Engineer: This site on the target, a hydrogenase maturation protease from an Anaerolineae bacterium, mixes greasy helical side chains with aspartate-rich loops. How does a minibinder cover the first without burying unpaired charge on the second?

The target sequence is: MKKIILIGIGQKLRGDDAIGPEVVQAWEWQHPESAKLVQIELSQLPGLELLGLFGDADIAILVDAVQSGGEAGTVHVTGIDQVISFGAGSGSVHGFGVAETLALGQQVDPDAIPDEVIIIGVEALQMDIGHPISREVQTSIPQAISSIQEIVLQYTT

The starting binder is: GKSTLVVVNPDGTINRFTFDDDEFDFDFDLDDDDLQEKVYKVVRKLLKKNMPDLDLDDDLKGVKFVAYKNKKGSKVFIFQYNGYIIILIR

Computed backbone of the complex, before any changes:
């Protein structure tokens, strides 16, 4: 049976950056039978620490806020190769994003990276400290949950 | 078995060094409270041997440190220091 890890990435107190954890927790509540088949993690640390979360998972589903110039609340479902192509960073010591971390892992320890990595990105409006998730981004939650459920059903049935 | 030291330079270029498992005493317990300090001592020795021009401070406190076991059971240790990324794989 394939091991699935679902990771909600983001800081709960920084506006739309909370969307990753929020979607994952809402999905777990709405789909408790599927949630029994999935390892769930919530992480505020999108950097190198992500490599330590994957364990022996075969499939990783990452839910994260993105700012790619799209309309706020747009849900993107992308694979690891697309994320690395678009988001490969400078290697700056000020922080690794998801794309930089995945690129590093593939290059230096590919055995740390699950066979499938699917990134569900929700386009953010604002990430100011102390703000709730914006209304535009809140409307994306049902679509993001459906995306998780579709992927989970694909690998569990 | 073989172990690997990988150094990602600030310009993105990579140096790789492979060595036999028994050359150094670094069978680390991932739950050890002193893990980062113990791994650093080994990494520092390996760097002095393999990259003697790379100058590491004696104290890596405040440096990002990650440790995990990959799918093949290898223990992996990562330091992010002064624009370098230093990875030890056993």

Analyst: Every structure and binding effect here is a prediction from modelling, not a measurement. The binder presents a sheet and an adjoining loop. Mutations are always in the binder, the residues they contact are the target's, and each variant is built on and compared with the incumbent, the best design so far.

Engineer: Take V6→I + V66→I + K71→V + I87→A. V6 and I87 rest on target V108, and V66 on L48 and E49. K71 pairs with D115 and hydrogen-bonds to the D111 and I113 backbones.

Analyst: The calculation strongly disfavors it and finds no reliable pose. Valine cannot replace lysine's charge, and alanine covers less of V108, so either could contribute.

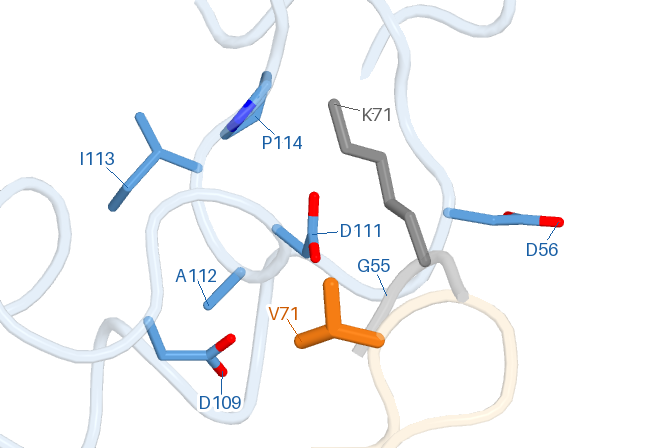
K71→V overlaid on the incumbent's pose near target D56, D111 and I113, with the old side chain gray, the new orange and the target blue. Here and below, any dashes link polar atoms that lie close in one sampled model; some don't hold up in repeat predictions, and the text doesn't count them.

Engineer: What about N70→W + K71→R + K72→H + Q80→Y? N70 hydrogen-bonds to target D109, K71 and K72 form salt bridges with D115 and D111 respectively, and Q80 touches L48.

Analyst: It ranks far worse, with no dependable placement. Tryptophan may crowd asparagine's spot, and histidine is mostly neutral, but no mutation is isolated.

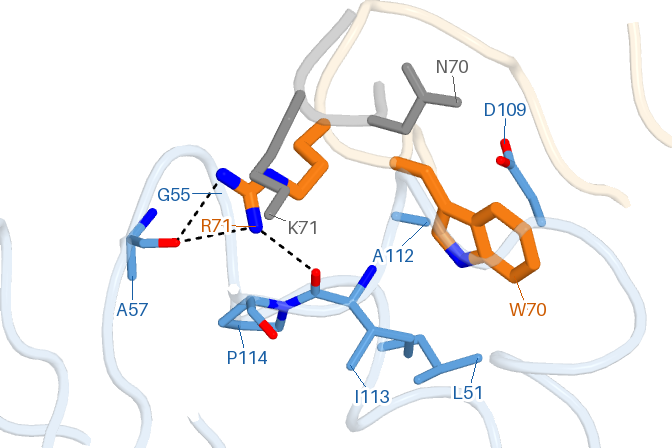
K71→R and N70→W near target A57, D109 and I113.

Engineer: And R16→S + Y68→T + N70→Y + K72→R? R16 bonds to the backbone of target Q107. Y68 covers L51, G52 and A112 and, like N70, bonds to D109. K72 pairs with D111.

Analyst: Strongly disfavored, and the docking is uncertain. Threonine lacks tyrosine's ring and reach, and altering both partners of D109 plausibly unsettles that loop contact.

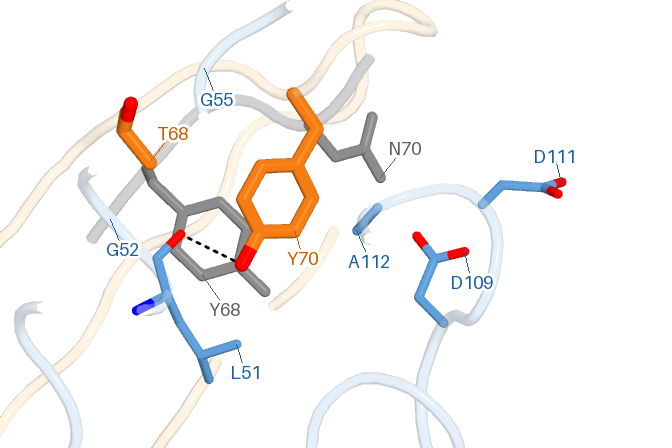
N70→Y and Y68→T near target L51, G52 and D109.

Engineer: Consider E23→D + V66→Y + K71→R + I87→V. E23 has no steady contact, V66 meets target L48 and E49, K71 reaches D56, D111, I113 and D115, and I87 meets V108.

Analyst: This ranks better and becomes the incumbent, carrying all four mutations. R71 keeps the D115 salt bridge and D111 backbone bond, adds a salt bridge to D58, touches P114, and bonds to the D56 and A57 backbones instead of I113. Y66 and V87 keep their partners. Binder I85 gains L48, while binder K64 loses its E49 salt bridge. Arginine's broad, charged tip can serve several oxygens at once, a plausible source of the gain, although it did not rescue the earlier variant containing it.

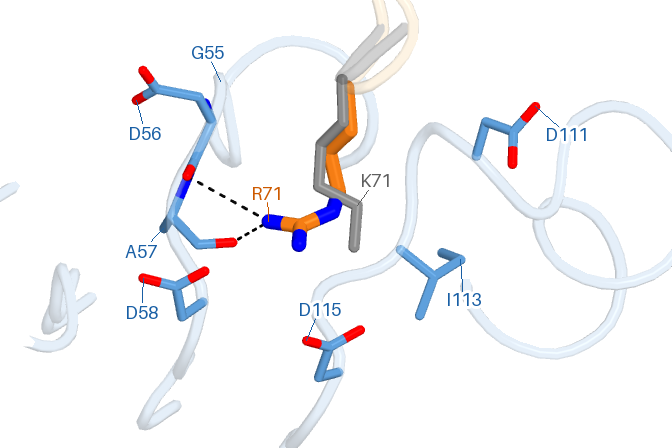
K71→R among target D56, A57, D58 and D115.

Engineer: From there, Y66→V + N70→K + Q80→A + I85→V? Y66, Q80 and I85 all touch target L48, I85 also meets F96 and L104, and N70 bonds to D109.

Analyst: It ranks much worse and has no trustworthy pose. Shrinking several side chains around L48 may leave it poorly covered, and lysine may not reproduce asparagine's bonding geometry.

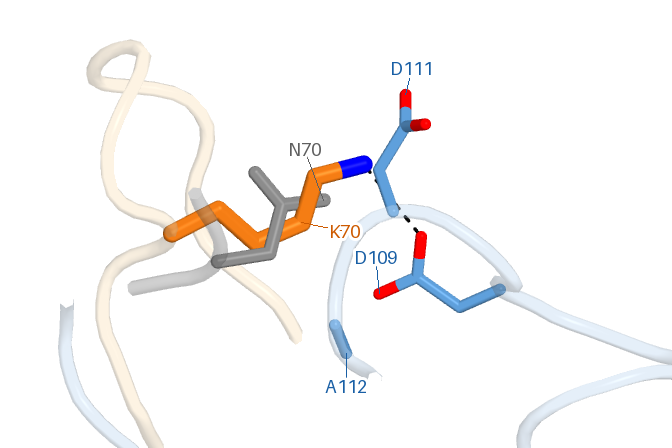
N70→K beside target D109, D111 and A112.

Engineer: How does V8→L + G12→M + I14→S + R16→L fare? V8 touches target L104, G12 has no steady partner, I14 lies against Q107, and R16 bonds to that residue's backbone.

Analyst: It is disfavored. L8 keeps L104, but S14 only grazes Q107, and M12 and L16 make no lasting contact. Binder R71 also loses its D56 backbone bond. A looser hold on Q107 is a likely cost.

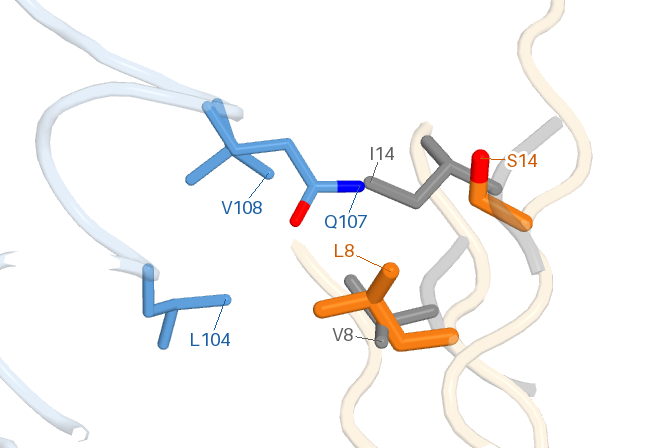
V8→L and I14→S near target L104, Q107 and V108.

Engineer: Then D11→M + N70→D + R71→Y + I85→L? D11 has no regular contact, N70 and R71 engage the target's acidic loops, and I85 meets L48, F96 and L104.

Analyst: The ranking falls sharply, and no pose is convincing. Adding a negative charge beside target D109 while removing arginine's positive one probably creates repulsion.

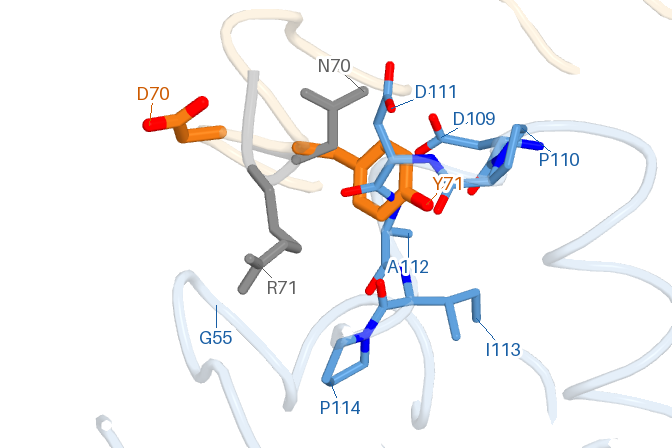
R71→Y and N70→D overlaid on the incumbent's pose near target D109, D111 and P114.

Engineer: Suppose R16→E + Y66→F + R71→F + Q80→G. R16 bonds to target Q107, Y66 and Q80 touch L48, and R71 bridges D58 and D115.

Analyst: The calculation heavily disfavors it and cannot settle the complex. Phenylalanine offers aspartates neither charge nor a hydrogen-bond donor, and glycine may weaken the strand.

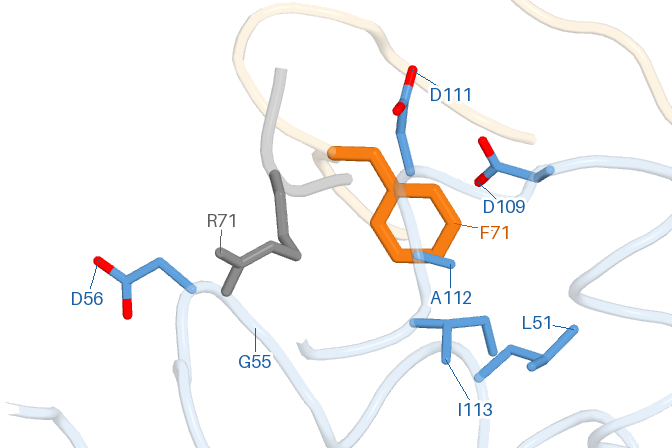
R71→F overlaid on the incumbent's pose near target D56, D111 and I113.

Engineer: What of G12→D + V76→I + G83→S + I85→V? Neither glycine has a steady contact, V76 grazes target D109, and I85 spans L48, F96 and L104.

Analyst: It ranks far worse. I76 now rests against D109, D12 and S83 find no partner, and V85 keeps only L48. Binder R71 trades its D56 backbone bond for I113. The lost hydrophobic contact may matter, but replacing loop or strand glycines could also strain the binder, so valine cannot be singled out.

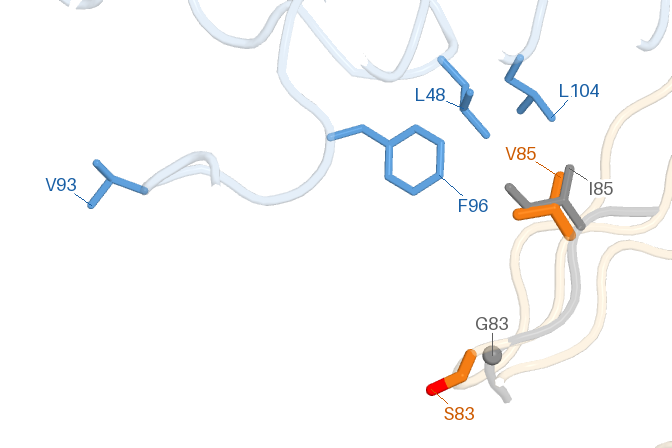
I85→V and G83→S near target L48, F96 and L104.

Engineer: Now Y68→H + V76→Y + G83→Y + Y84→V. Y68 covers target L51, G52 and A112 and bonds to D109, which V76 brushes. G83 and Y84 lack steady contacts.

Analyst: Strongly disfavored, without a credible pose. Histidine may be too short to both cover the helix and reach D109, and a tyrosine at 76 may crowd it.

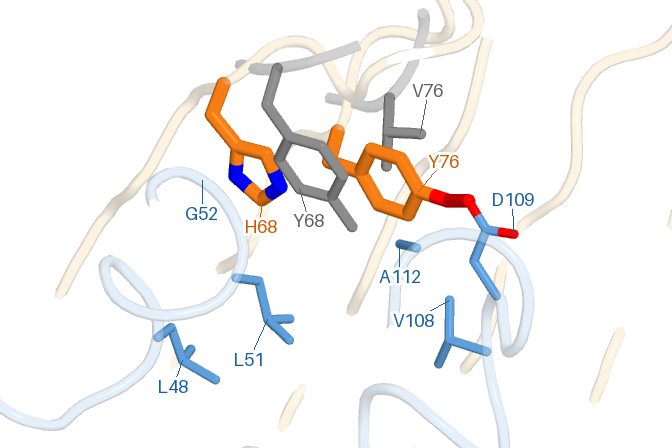
Y68→H and V76→Y near target L51, G52 and D109.

Engineer: And G12→I + I14→L + R16→E + V87→G? G12 has no stable partner, I14 and R16 engage target Q107, and V87 touches V108.

Analyst: It ranks much worse. L14 retains Q107, I12 and E16 hold nothing steadily, and G87 hardly reaches V108. Binder R71 loses P114 and the D56 backbone bond. Glutamate cannot donate arginine's hydrogen bond, and glycine probably leaves a gap over V108.

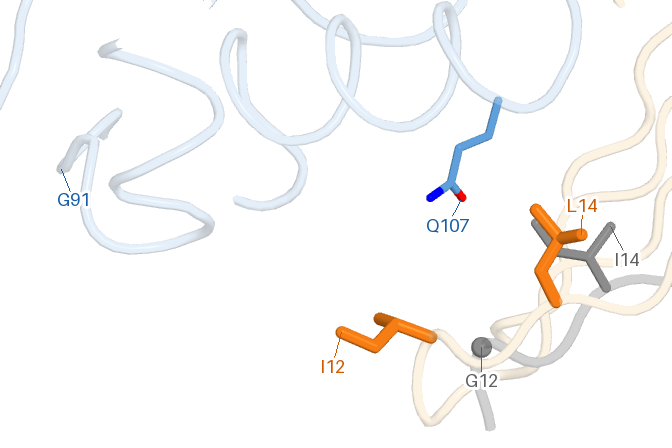
I14→L and G12→I near target G91 and Q107.

Engineer: Take Y66→F + K72→R + Q80→L + I85→E. Y66, Q80 and I85 surround target L48, I85 also touches F96 and L104, and K72 pairs with D111.

Analyst: The calculation disfavors it by a wide margin, leaving the binding mode unresolved. Glutamate is the chief suspect, since burying a charge among leucines and phenylalanine is costly.

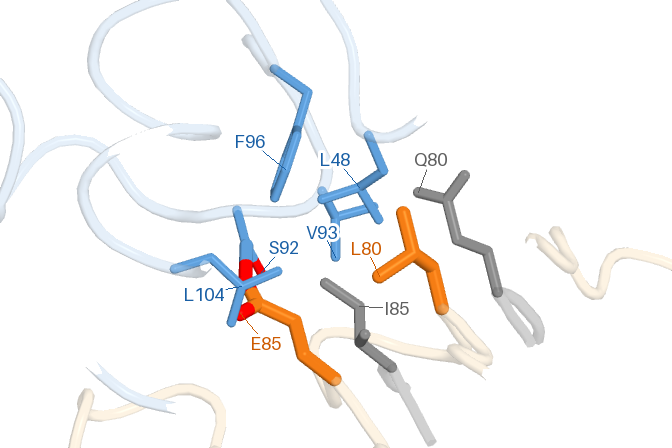
I85→E and Q80→L near target L48, F96 and L104.

Engineer: What happens with V8→S + N70→Y + V76→I + G83→I? V8 meets target L104, N70 bonds to D109, V76 skims it, and G83 has no steady contact.

Analyst: It ranks far worse, with no reliable arrangement. Serine offers L104 little hydrophobic surface, and two larger side chains may compete for room near D109.

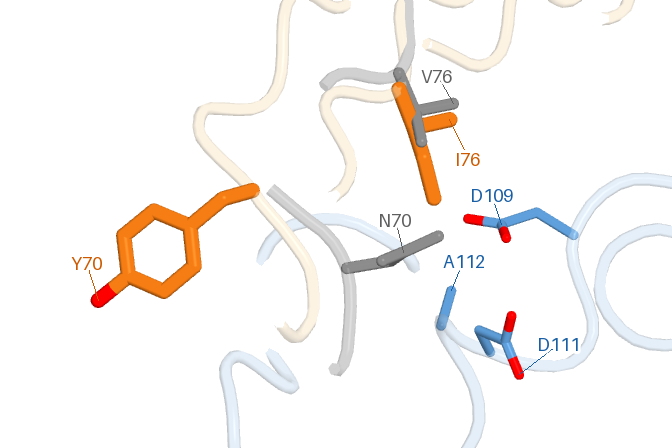
N70→Y and V76→I overlaid on the incumbent's pose near target D109, D111 and A112.

Engineer: Consider V6→M + Y68→E + N70→T + Y84→L. V6 touches target V108, Y68 and N70 both bond to D109, and Y84 has no lasting partner.

Analyst: Heavily disfavored, and its placement is in doubt. Glutamate replaces a donor to D109 with a like charge, which probably repels it.

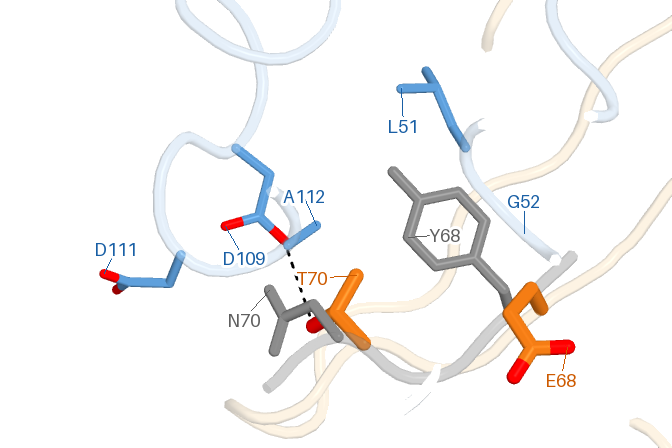
Y68→E and N70→T near target L51, D109 and D111.

Engineer: How about G12→L + N70→R + Q80→I + V87→W? G12 has no steady contact, N70 engages target D109, D111 and A112, Q80 touches L48, and V87 touches V108.

Analyst: It ranks far worse despite new contacts. R70 forms salt bridges with D109 and D111, W87 spreads across L48, L104 and V108, I80 keeps L48, and L12 stays unengaged. However, binder R71, though now resting against D56, loses its backbone bond there and its hold on D111. The added bulk may displace the binder loop, costing more than the salt bridges repay.

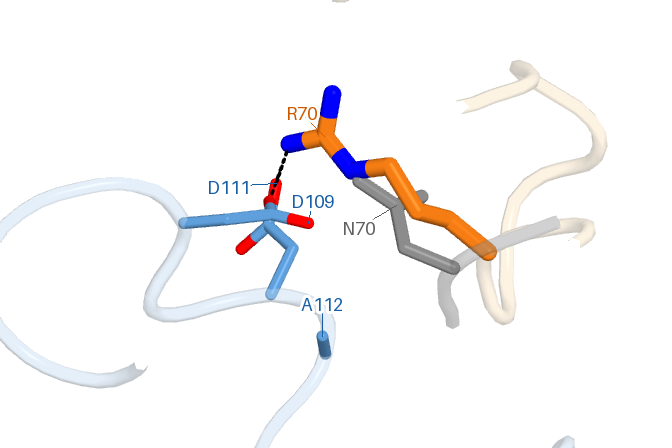
N70→R beside target D109, D111 and A112.

Engineer: Then P10→R + Y66→R + Y68→H + K72→Y? P10 has no regular partner, the tyrosines cover the target helix from L48 to G52, and K72 pairs with D111.

Analyst: The calculation strongly disfavors it and yields no firm pose. Losing both tyrosines probably weakens helix coverage, and the added arginines do not compensate.

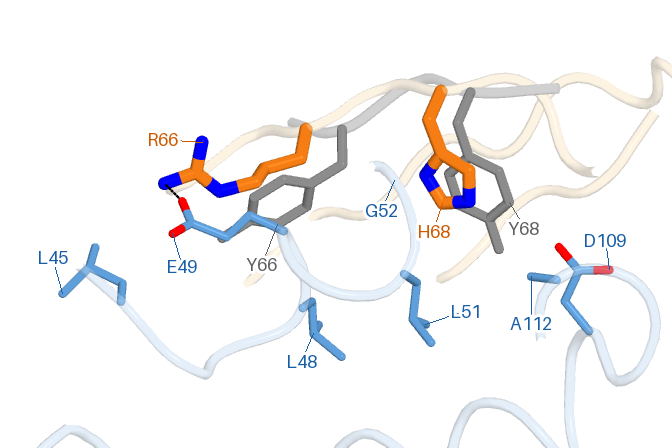
Y68→H and Y66→R near target L48, E49, L51 and D109.

Engineer: What about T4→I + V6→D + D27→N + I85→V? T4 and D27 lack steady contacts, V6 touches target V108, and I85 meets L48, F96 and L104.

Analyst: It is favored, and all four mutations pass into the new incumbent. D6 still touches V108, V85 keeps all of isoleucine's partners, and I4 and N27 make no steady contact. These contacts do not explain the gain. I85→V also appears in two poorly ranked variants, so its companions evidently matter.

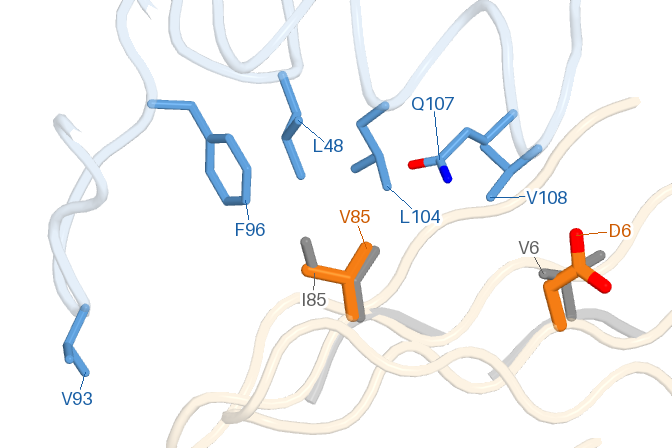
I85→V and V6→D near target L48, F96, L104 and V108.

Engineer: From that design, D6→L + Y68→V + N70→R + R71→L? D6 touches target V108, Y68 and N70 bond to D109, and R71 bridges D58 and D115.

Analyst: It ranks much worse, with no dependable pose. Leucine should suit V108, but the nonpolar replacements at 68 and 71 cannot make the side-chain bonds that likely anchor the acidic loops.

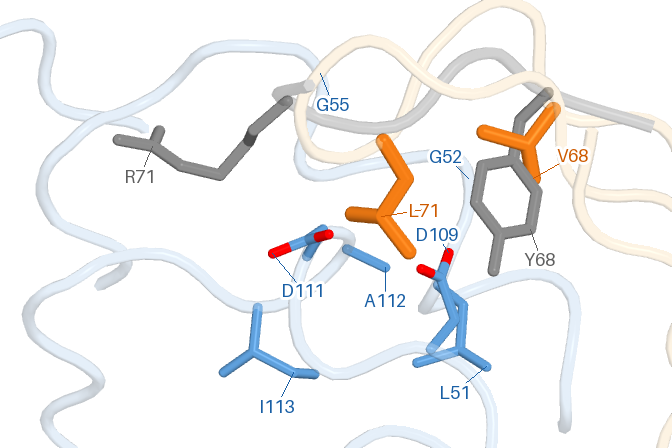
R71→L and Y68→V overlaid on the incumbent's pose near target L51, D109 and D111.

Engineer: Which design ranks best overall?

Analyst: The incumbent, carrying T4→I + V6→D + E23→D + D27→N + V66→Y + K71→R + I85→V + I87→V. It ranks better than the start, and its predicted interface is confident.

Its sequence is: GKSILDVVNPDGTINRFTFDDDDFDFNFDLDDDDLQEKVYKVVRKLLKKNMPDLDLDDDLKGVKFYAYKNRKGSKVFIFQYNGYVIVLIR

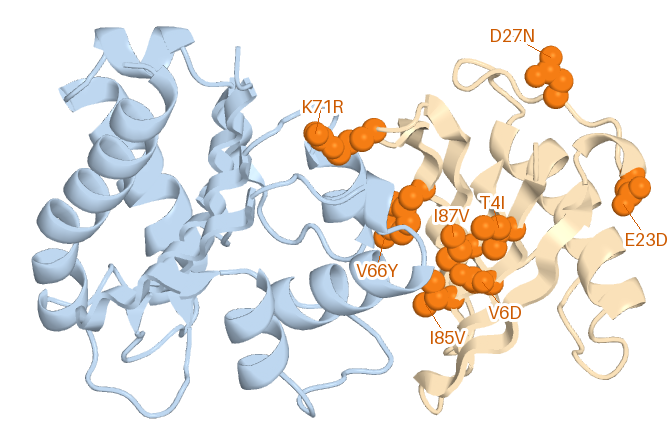
The whole final complex, with the target pale blue, the binder pale orange and side chains differing from the start as orange spheres.

Engineer: So what does this target want from a binder?

Analyst: The predictions favor a long, positive hydrogen-bond donor at binder 71, with arginine reaching target D58, D115 and nearby backbone. They favor tyrosine at 68 and compact, neutral asparagine at 70, both bonding to D109, and lysine at 72 beside D111. Every variant changing 68 or 70 ranks far worse, though always with other mutations present.

On the helices, the favored design puts tyrosine at 66 and glutamine at 80 against L48, and modest hydrophobic side chains at 8, 85 and 87 against L48, F96, L104 and V108. Binder I14 and R16 hold Q107, while position 6 tolerates aspartate.

The predictions argue against acids at 68, 70 or 85, uncharged residues at 71, stripping away the side chain at 87, and extra bulk or salt bridges that come at the expense of R71's backbone bonds.